# Antibody variants against a Tumebacillus halobacterial output domain-containing protein

Target, a halobacterial output domain-containing protein from Tumebacillus: MTDTNNSHLDPLLEEEPIDDIDLLLLSWAQMAAIEMIVADEEAMEAKTDLVALLMTDYDVTDITLIERTYEHYEISFRQGGEVKTVRFDTSEVESIYDL

Starting antibody Fv, with heavy (HC) and light (LC) chains each numbered sequentially: VH: EVQLVESGGGLVQPGGSLRLSCAASGFIFSRFSMNWVRQAPGKGLEWVGEIGKKSSGYTTHYAESVKGRFTISRDDSKNSLYLQMNSLKTEDTAVYYCARLFRPYYFLVLIFAVIEPWGQGTTVTVSS VL: DIVMTQTPLSLSVTPGQPASISCKSSQSLESRLGNTFLNWVLQKPGQSPQRLIYEVSIRTSGVPDRFSGSGSGTDFTLKISRVEAEDVGVYYCMQLLSRLTFGQGTKLEIK

This is the structural model for those sequences.
């Protein structure tokens, strides 16, 4: 019994479950952030691979960056016919630039 | 459904050869690295080797215990992974599993890593 | 190669009681991005290995929340808060930062 991302109904505690796909979507957002700066074939390939895994293993499609601010990236996606969103801190996503 | 199915195991004498196959389905095979992992009777898991995905040039790496004797290959058009085992030794007796590895890199930094699924395994027995 | 050391190698637990398995790596499993490439797999009797936890603490879909992983750097722990009969098997930690390596395995039995 693993919670899906964005479970705010139980904001407890030290052992809050982390959704399988949140880390994958964070990685996707990092590659998308690279592509905003430069056409980068390596980032595009990594992003494509992440999309393939998310689709086949998690039934996730239509992954879209819908907002980027100084504070956060907001990603929308479809899973099981439902549109969902997740947010990541911009500093976490754009740490990829330090490479 | 993502699946891996090994085949080709059997009984072989020391010094002999055997070729294992792993049939993949339910995912875009060419986009994933693949691994062979073995388990000797009553023992733990041991990595045998890997072959990279298409975009990485199908690069191969092997455990020292098998280097020079085993060759990993793949045929993306057939969704198949292979292990050619030559000069077999009794210590090669094991159940052999194939496993899908997802390890994207950017700029030589590993971004993410999981290994799943595993096949059911195929048994190789090297005995006189 | 990164050496993975598990303790204990065998564990016999009364149903409903907790279990804890330690895994130590010979070097840090952390990338420059701060991710830690430590997985736990479970091999039930007569079955192939299955991913239980990845990235130290993230449960594979369908894994009960009585399983939890923790740790950082080189020291990791898998905990089962209340062991059930279905949890019997051999637990392996493994690292995916470099060439795959596994701990020796911990056999969990019900007593």

All structures and changes in binding come from computation, not from experiment.

## 1. HC S55H and F102E

HC Ser55 in CDR-H2 hydrogen-bonds to target Glu45, and HC Phe102 in CDR-H3 rests against target Asp49, Leu50 and Leu53. With S55H and F102E, the variant ranks far lower, leaving the starting design as the incumbent. No reliable pose emerges, but glutamate would plausibly sacrifice leucine packing and repel target Asp49.

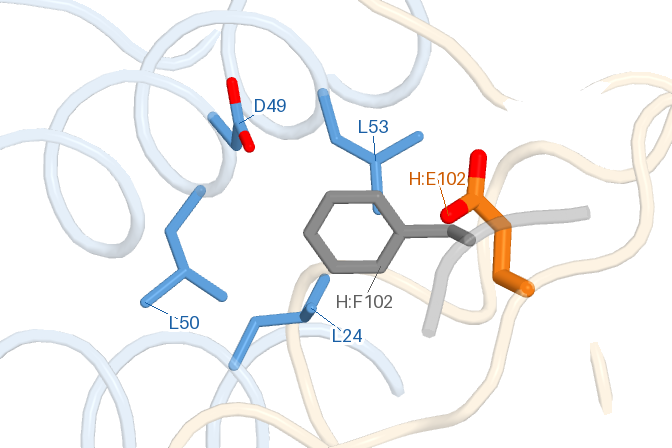
HC F102E overlaid on the earlier pose, with the old side chain gray, the new one orange, and target Leu24, Asp49, Leu50 and Leu53 blue. These views use one predicted model apiece and draw its polar contacts as dashes; the description keeps to bonds found in a majority of the models.

## 2. HC R100K and F102R, LC I58K

HC R100K alters a salt bridge to target Asp57, HC F102R removes the aromatic ring, and LC I58K replaces a CDR-L2 contact with target Ile18 and Leu23. Computed binding goes down sharply, and the pose is uncertain. Although the target is acidic, its nonpolar patches probably accommodate positive charges poorly.

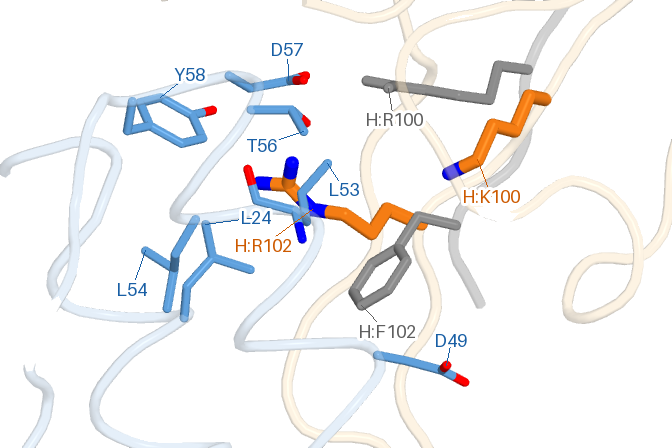
HC F102R and R100K overlaid on the earlier pose, near target Asp49, Leu53 and Asp57.

## 3. LC I58N and T60D

I58N puts a polar residue where LC Ile58 meets target Ile18 and Leu23, while T60D replaces a threonine that grazes target Asp20. Predicted binding is reduced. Without a dependable pose, repulsion between the new aspartate and target Asp20 is only a possibility.

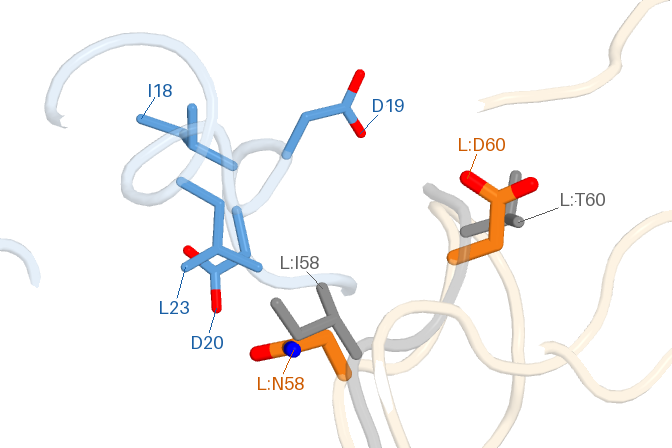
LC I58N and T60D beside target Ile18, Asp19, Asp20 and Leu23.

## 4. HC F107K and F112L

In CDR-H3, the HC Phe107 backbone hydrogen-bonds to target Glu42, and HC Phe112 lies against target Leu23 and Leu24. The variant carrying F107K and F112L ranks far higher and becomes the incumbent.

Those contacts persist, while HC Lys107 reaches target Leu99 and LC Ile58 gains contact with target Asp20. Lysine may suit the acidic surroundings, though neither replacement is tested alone.

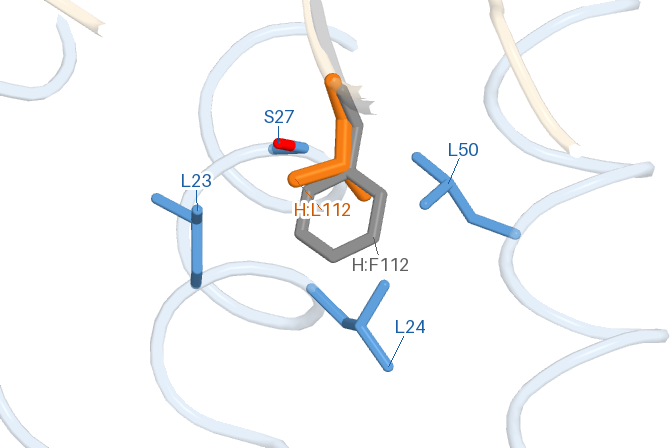
HC F112L with target Leu23, Leu24, Ser27 and Leu50.

## 5. HC R31Q and F32W

These CDR-H1 replacements affect HC Arg31, which pairs with target Asp49, and HC Phe32, which contacts target Leu53. Together they are expected to reduce affinity. Tryptophan keeps the leucine contact, but glutamine only brushes target Ala52, so the lost salt bridge is the likelier cause.

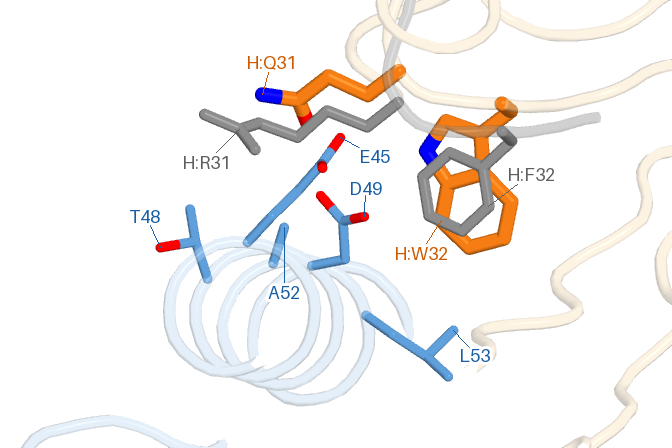
HC R31Q and F32W near target Glu45, Asp49, Ala52 and Leu53.

## 6. HC Y105S and L112Y, LC I58N

HC Y105S shrinks a residue that grazes target Glu42, and HC L112Y enlarges one on target Leu23 and Leu24. LC I58N replaces a contact with target Asp20 and Leu23. Computed binding goes up, and all three are carried forward.

HC Tyr112 retains both leucines, while HC Ser105 and LC Asn58 make only marginal contacts. Elsewhere, the HC Ile111 backbone bonds to target Ser27, LC Arg32 meets target Leu99, and HC Glu116 nears the like-charged target Asp57. The benefit may reflect a small resettling of the interface.

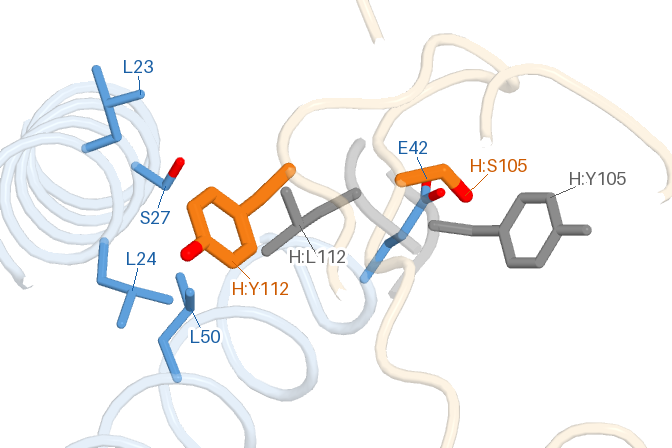
HC L112Y and Y105S with target Leu23, Leu24, Ser27 and Glu42.

## 7. HC R31K and R100T

HC Arg31 and Arg100 form salt bridges with target Asp49 and Asp57, respectively. With R31K and R100T, predicted binding is greatly reduced, and no convincing pose is found. Lysine conserves the charge whereas threonine does not, which casts more suspicion on R100T.

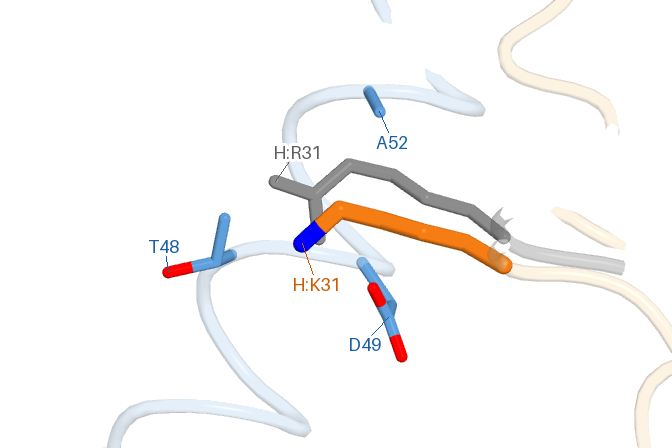
HC R31K overlaid on the earlier pose, near target Thr48, Asp49 and Ala52.

## 8. HC G26S, S55H and Y106R

HC Gly26 skims target Thr56, and HC Ser55 bonds to target Glu45. HC Tyr106 nestles among target Met31, Ile34, Asp40, Glu42, Ala43 and Ile96, hydrogen-bonding to Asp40. Replacing all three gives a variant that ranks far lower. Its pose is unresolved, but arginine is probably a poor substitute for a ring in this partly nonpolar pocket.

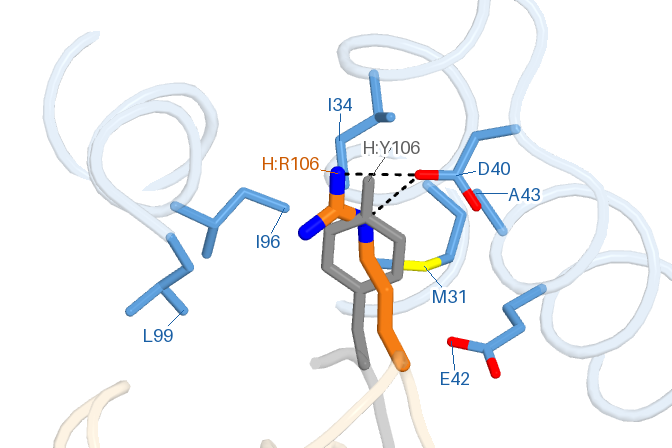
HC Y106R among target Met31, Ile34, Asp40, Glu42 and Ile96.

## 9. HC Y112F, LC T60D

HC Y112F removes the hydroxyl from the ring on target Leu23 and Leu24, and LC T60D alters a glancing contact with target Asp20. Computed binding goes down. Both positions keep their contacts, and HC Glu116 even leaves target Asp57, so the contacts offer no clear explanation. The missing hydroxyl or the added acid could be responsible.

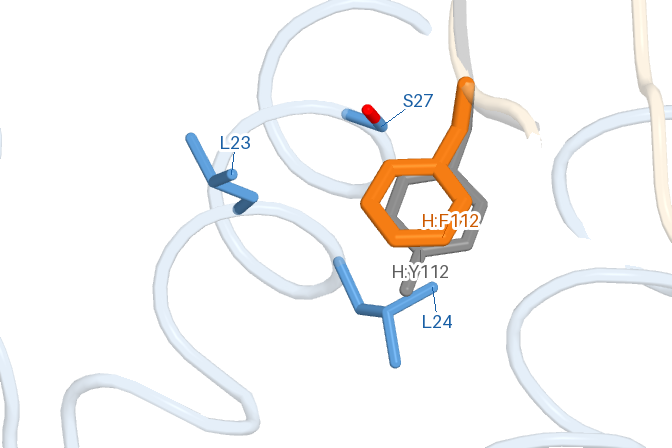
HC Y112F against target Leu23, Leu24 and Ser27.

## 10. HC I28P and I111L

HC Ile28 in CDR-H1 lightly touches target Ala52, while HC Ile111 contacts target Met31 and bonds through its backbone to target Ser27. I28P and I111L are expected to enhance affinity, and this variant becomes the incumbent.

Proline grazes target Ala52 and Thr56, and leucine keeps target Met31 without the hydrogen bond. A stiffer loop or a better side-chain fit might explain the gain, which the contacts alone do not.

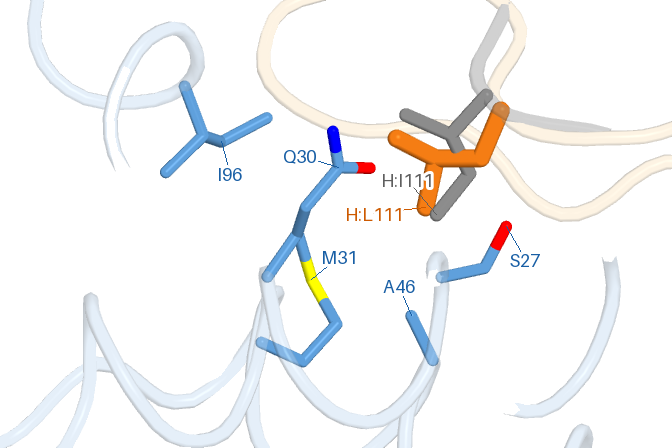
HC I111L near target Ser27, Gln30 and Met31.

## 11. HC Y112L, LC R59L

In the incumbent, HC Tyr112 covers target Leu23 and Leu24 and now also hydrogen-bonds to target Asp20. LC Arg59 has no consistent partner. Changing both to leucine reduces predicted binding. HC Leu112 retains only target Leu24, and LC Leu59 scarcely reaches target Asp20, suggesting that tyrosine's reach and hydroxyl matter.

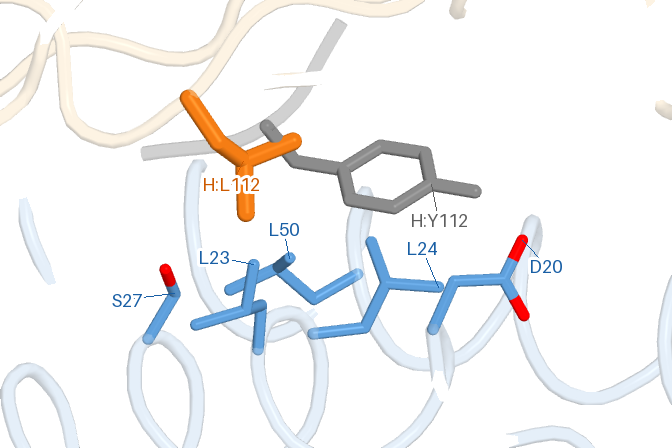
HC Y112L with target Asp20, Leu23 and Leu24.

## 12. HC P28L and Y106F, LC N58D

HC Y106F deletes the hydroxyl that bonds to target Asp40. HC P28L alters faint contacts with target Ala52 and Thr56, and LC N58D one with target Leu23. The variant ranks lower. Phenylalanine fills the same pocket without the hydrogen bond, and HC Phe27 loses target Thr56. Either loss may contribute.

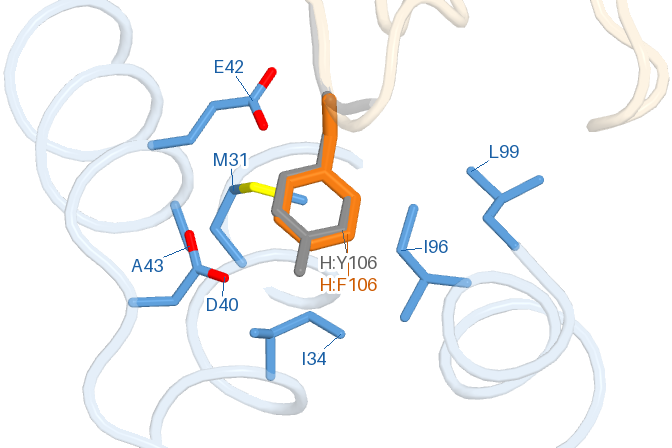
HC Y106F among target Met31, Ile34, Asp40 and Ile96.

## 13. HC F102D and Y106N

F102D replaces the ring on target Asp49, Leu50 and Leu53, and Y106N the ring in the pocket by target Met31. Computed binding goes down steeply, with no trustworthy pose. Short polar side chains probably cannot cover either surface, and aspartate may also repel target Asp49.

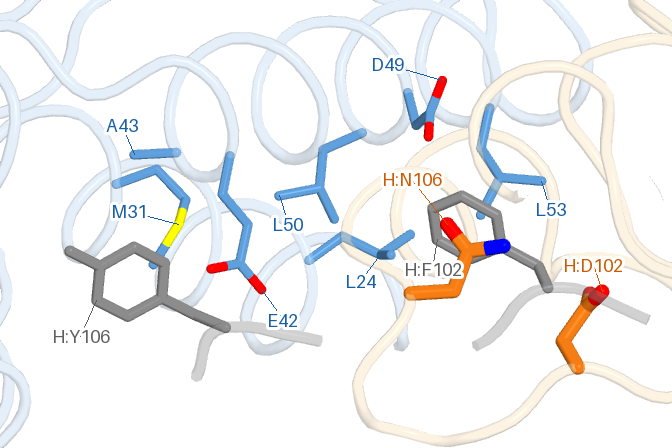
HC Y106N and F102D overlaid on the earlier pose, near target Met31, Glu42, Asp49 and Leu53.

## 14. HC R31K, LC Y54L

HC Arg31 now bridges target Glu45 and Asp49 and touches target Thr48. The framework residue LC Tyr54 lies against target Asp20 and Leu23, bonding to the former's backbone. With R31K and Y54L, predicted binding is essentially unchanged, and the incumbent stays.

Lysine keeps the bridge to target Asp49, and leucine still contacts target Asp20. New hydrogen bonds, from LC Arg51 to target Tyr58 and from LC Asn58 to the target Ile18 backbone, may offset the losses.

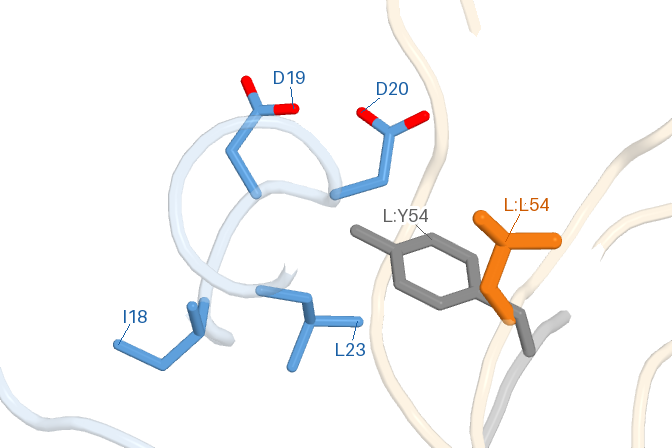
LC Y54L beside target Ile18, Asp19, Asp20 and Leu23.

## 15. HC R100N, LC R32V and L33N

HC Arg100 pairs with target Asp57. In CDR-L1, LC Arg32 and Leu33 both contact target Leu99, and the latter also meets target Ile96. The three replacements are expected to reduce affinity greatly. The pose is uncertain, but losing both a salt bridge and nonpolar packing is a plausible cause.

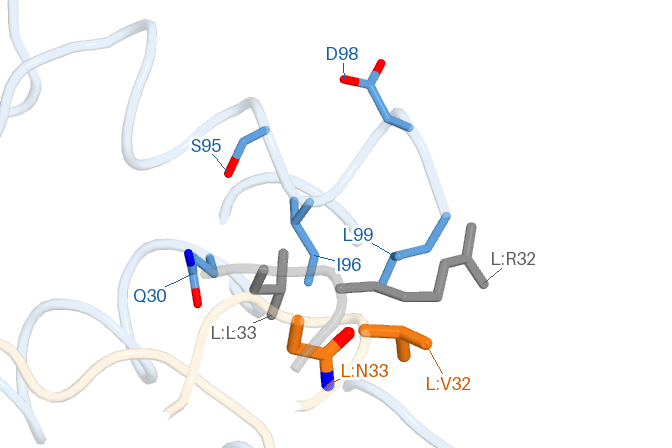
LC L33N and R32V overlaid on the earlier pose, near target Ile96, Asp98 and Leu99.

## 16. HC L111I, LC N58S

HC L111I restores isoleucine against target Met31, and LC N58S shortens a residue that brushes target Leu23. This variant ranks lower. Both contacts survive and the backbone bond to target Ser27 returns, so no lost contact explains the result. Together with variant 10, it hints that leucine fits HC position 111 better.

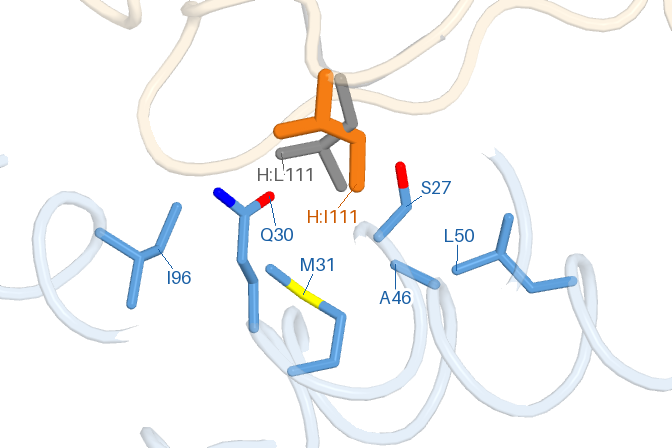
HC L111I near target Ser27, Gln30 and Met31.

## 17. HC F102Y and L111F, LC R59I

HC F102Y adds a hydroxyl to the ring on target Asp49, Leu50 and Leu53, and HC L111F enlarges the residue on target Met31. LC R59I replaces an arginine with no lasting contact. Predicted binding is strongly reduced.

Tyrosine keeps the same neighbors, phenylalanine adds target Ser27, and isoleucine skims target Asp19 and Asp20, while LC Arg32 loses target Leu99. These modest shifts hardly explain the drop, which may reflect crowding or a buried hydroxyl.

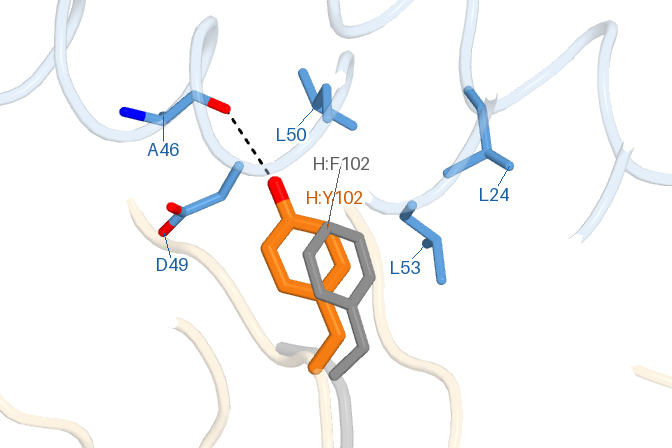
HC F102Y against target Asp49, Leu50 and Leu53.

## 18. HC R31L, R100A and Y112T

R31L and R100A remove the arginines paired with target Glu45, Asp49 and Asp57, while Y112T removes the ring by target Asp20, Leu23 and Leu24. The variant ranks far lower and cannot be placed reliably. The combined loss of charge pairing and packing is the likely reason.

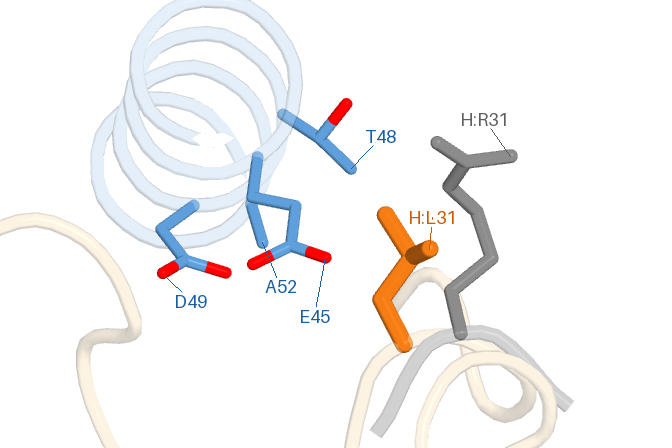
HC R31L near target Glu45, Thr48, Asp49 and Ala52.

## What the predictions favor

Variant 10 is the best overall and ranks far higher than the start. It carries HC I28P, Y105S, F107K, I111L and F112Y, together with LC I58N.

Final sequence: VH: EVQLVESGGGLVQPGGSLRLSCAASGFPFSRFSMNWVRQAPGKGLEWVGEIGKKSSGYTTHYAESVKGRFTISRDDSKNSLYLQMNSLKTEDTAVYYCARLFRPSYKLVLLYAVIEPWGQGTTVTVSS VL: DIVMTQTPLSLSVTPGQPASISCKSSQSLESRLGNTFLNWVLQKPGQSPQRLIYEVSNRTSGVPDRFSGSGSGTDFTLKISRVEAEDVGVYYCMQLLSRLTFGQGTKLEIK

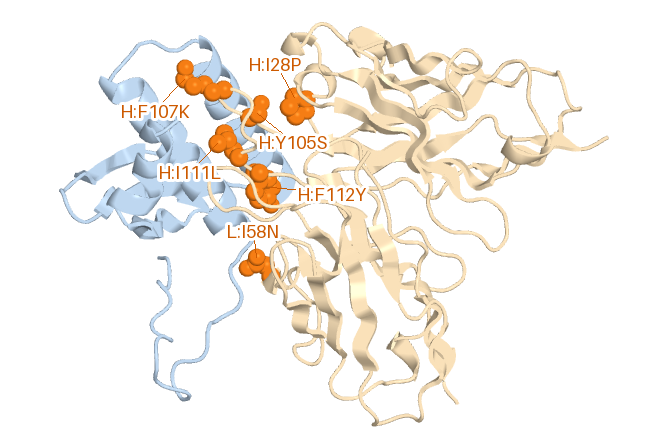
The final complex, with the target pale blue, the binder pale orange and side chains that differ from the start as orange spheres.

Because replacements come in groups, preferences at single positions remain inferences. The predictions favor a CDR-H3 that covers the target's nonpolar helical surfaces: HC Phe102 on target Leu50 and Leu53, HC Leu111 on target Met31, and HC Tyr106 and Tyr112, which combine packing with hydrogen bonds to target Asp40 and Asp20, respectively.

Around this core, they favor positive charges near target acids: HC Arg100 at target Asp57, arginine or lysine at HC position 31 by target Asp49, and probably HC Lys107. HC Lys53 and LC Arg51 supply further modelled salt bridges, and LC Leu33 covers target Ile96 and Leu99.

The predictions disfavor charged or polar replacements at HC position 102, loss of HC Tyr106, neutral residues at HC positions 31 and 100, and added acids in CDR-L2 near target Asp20.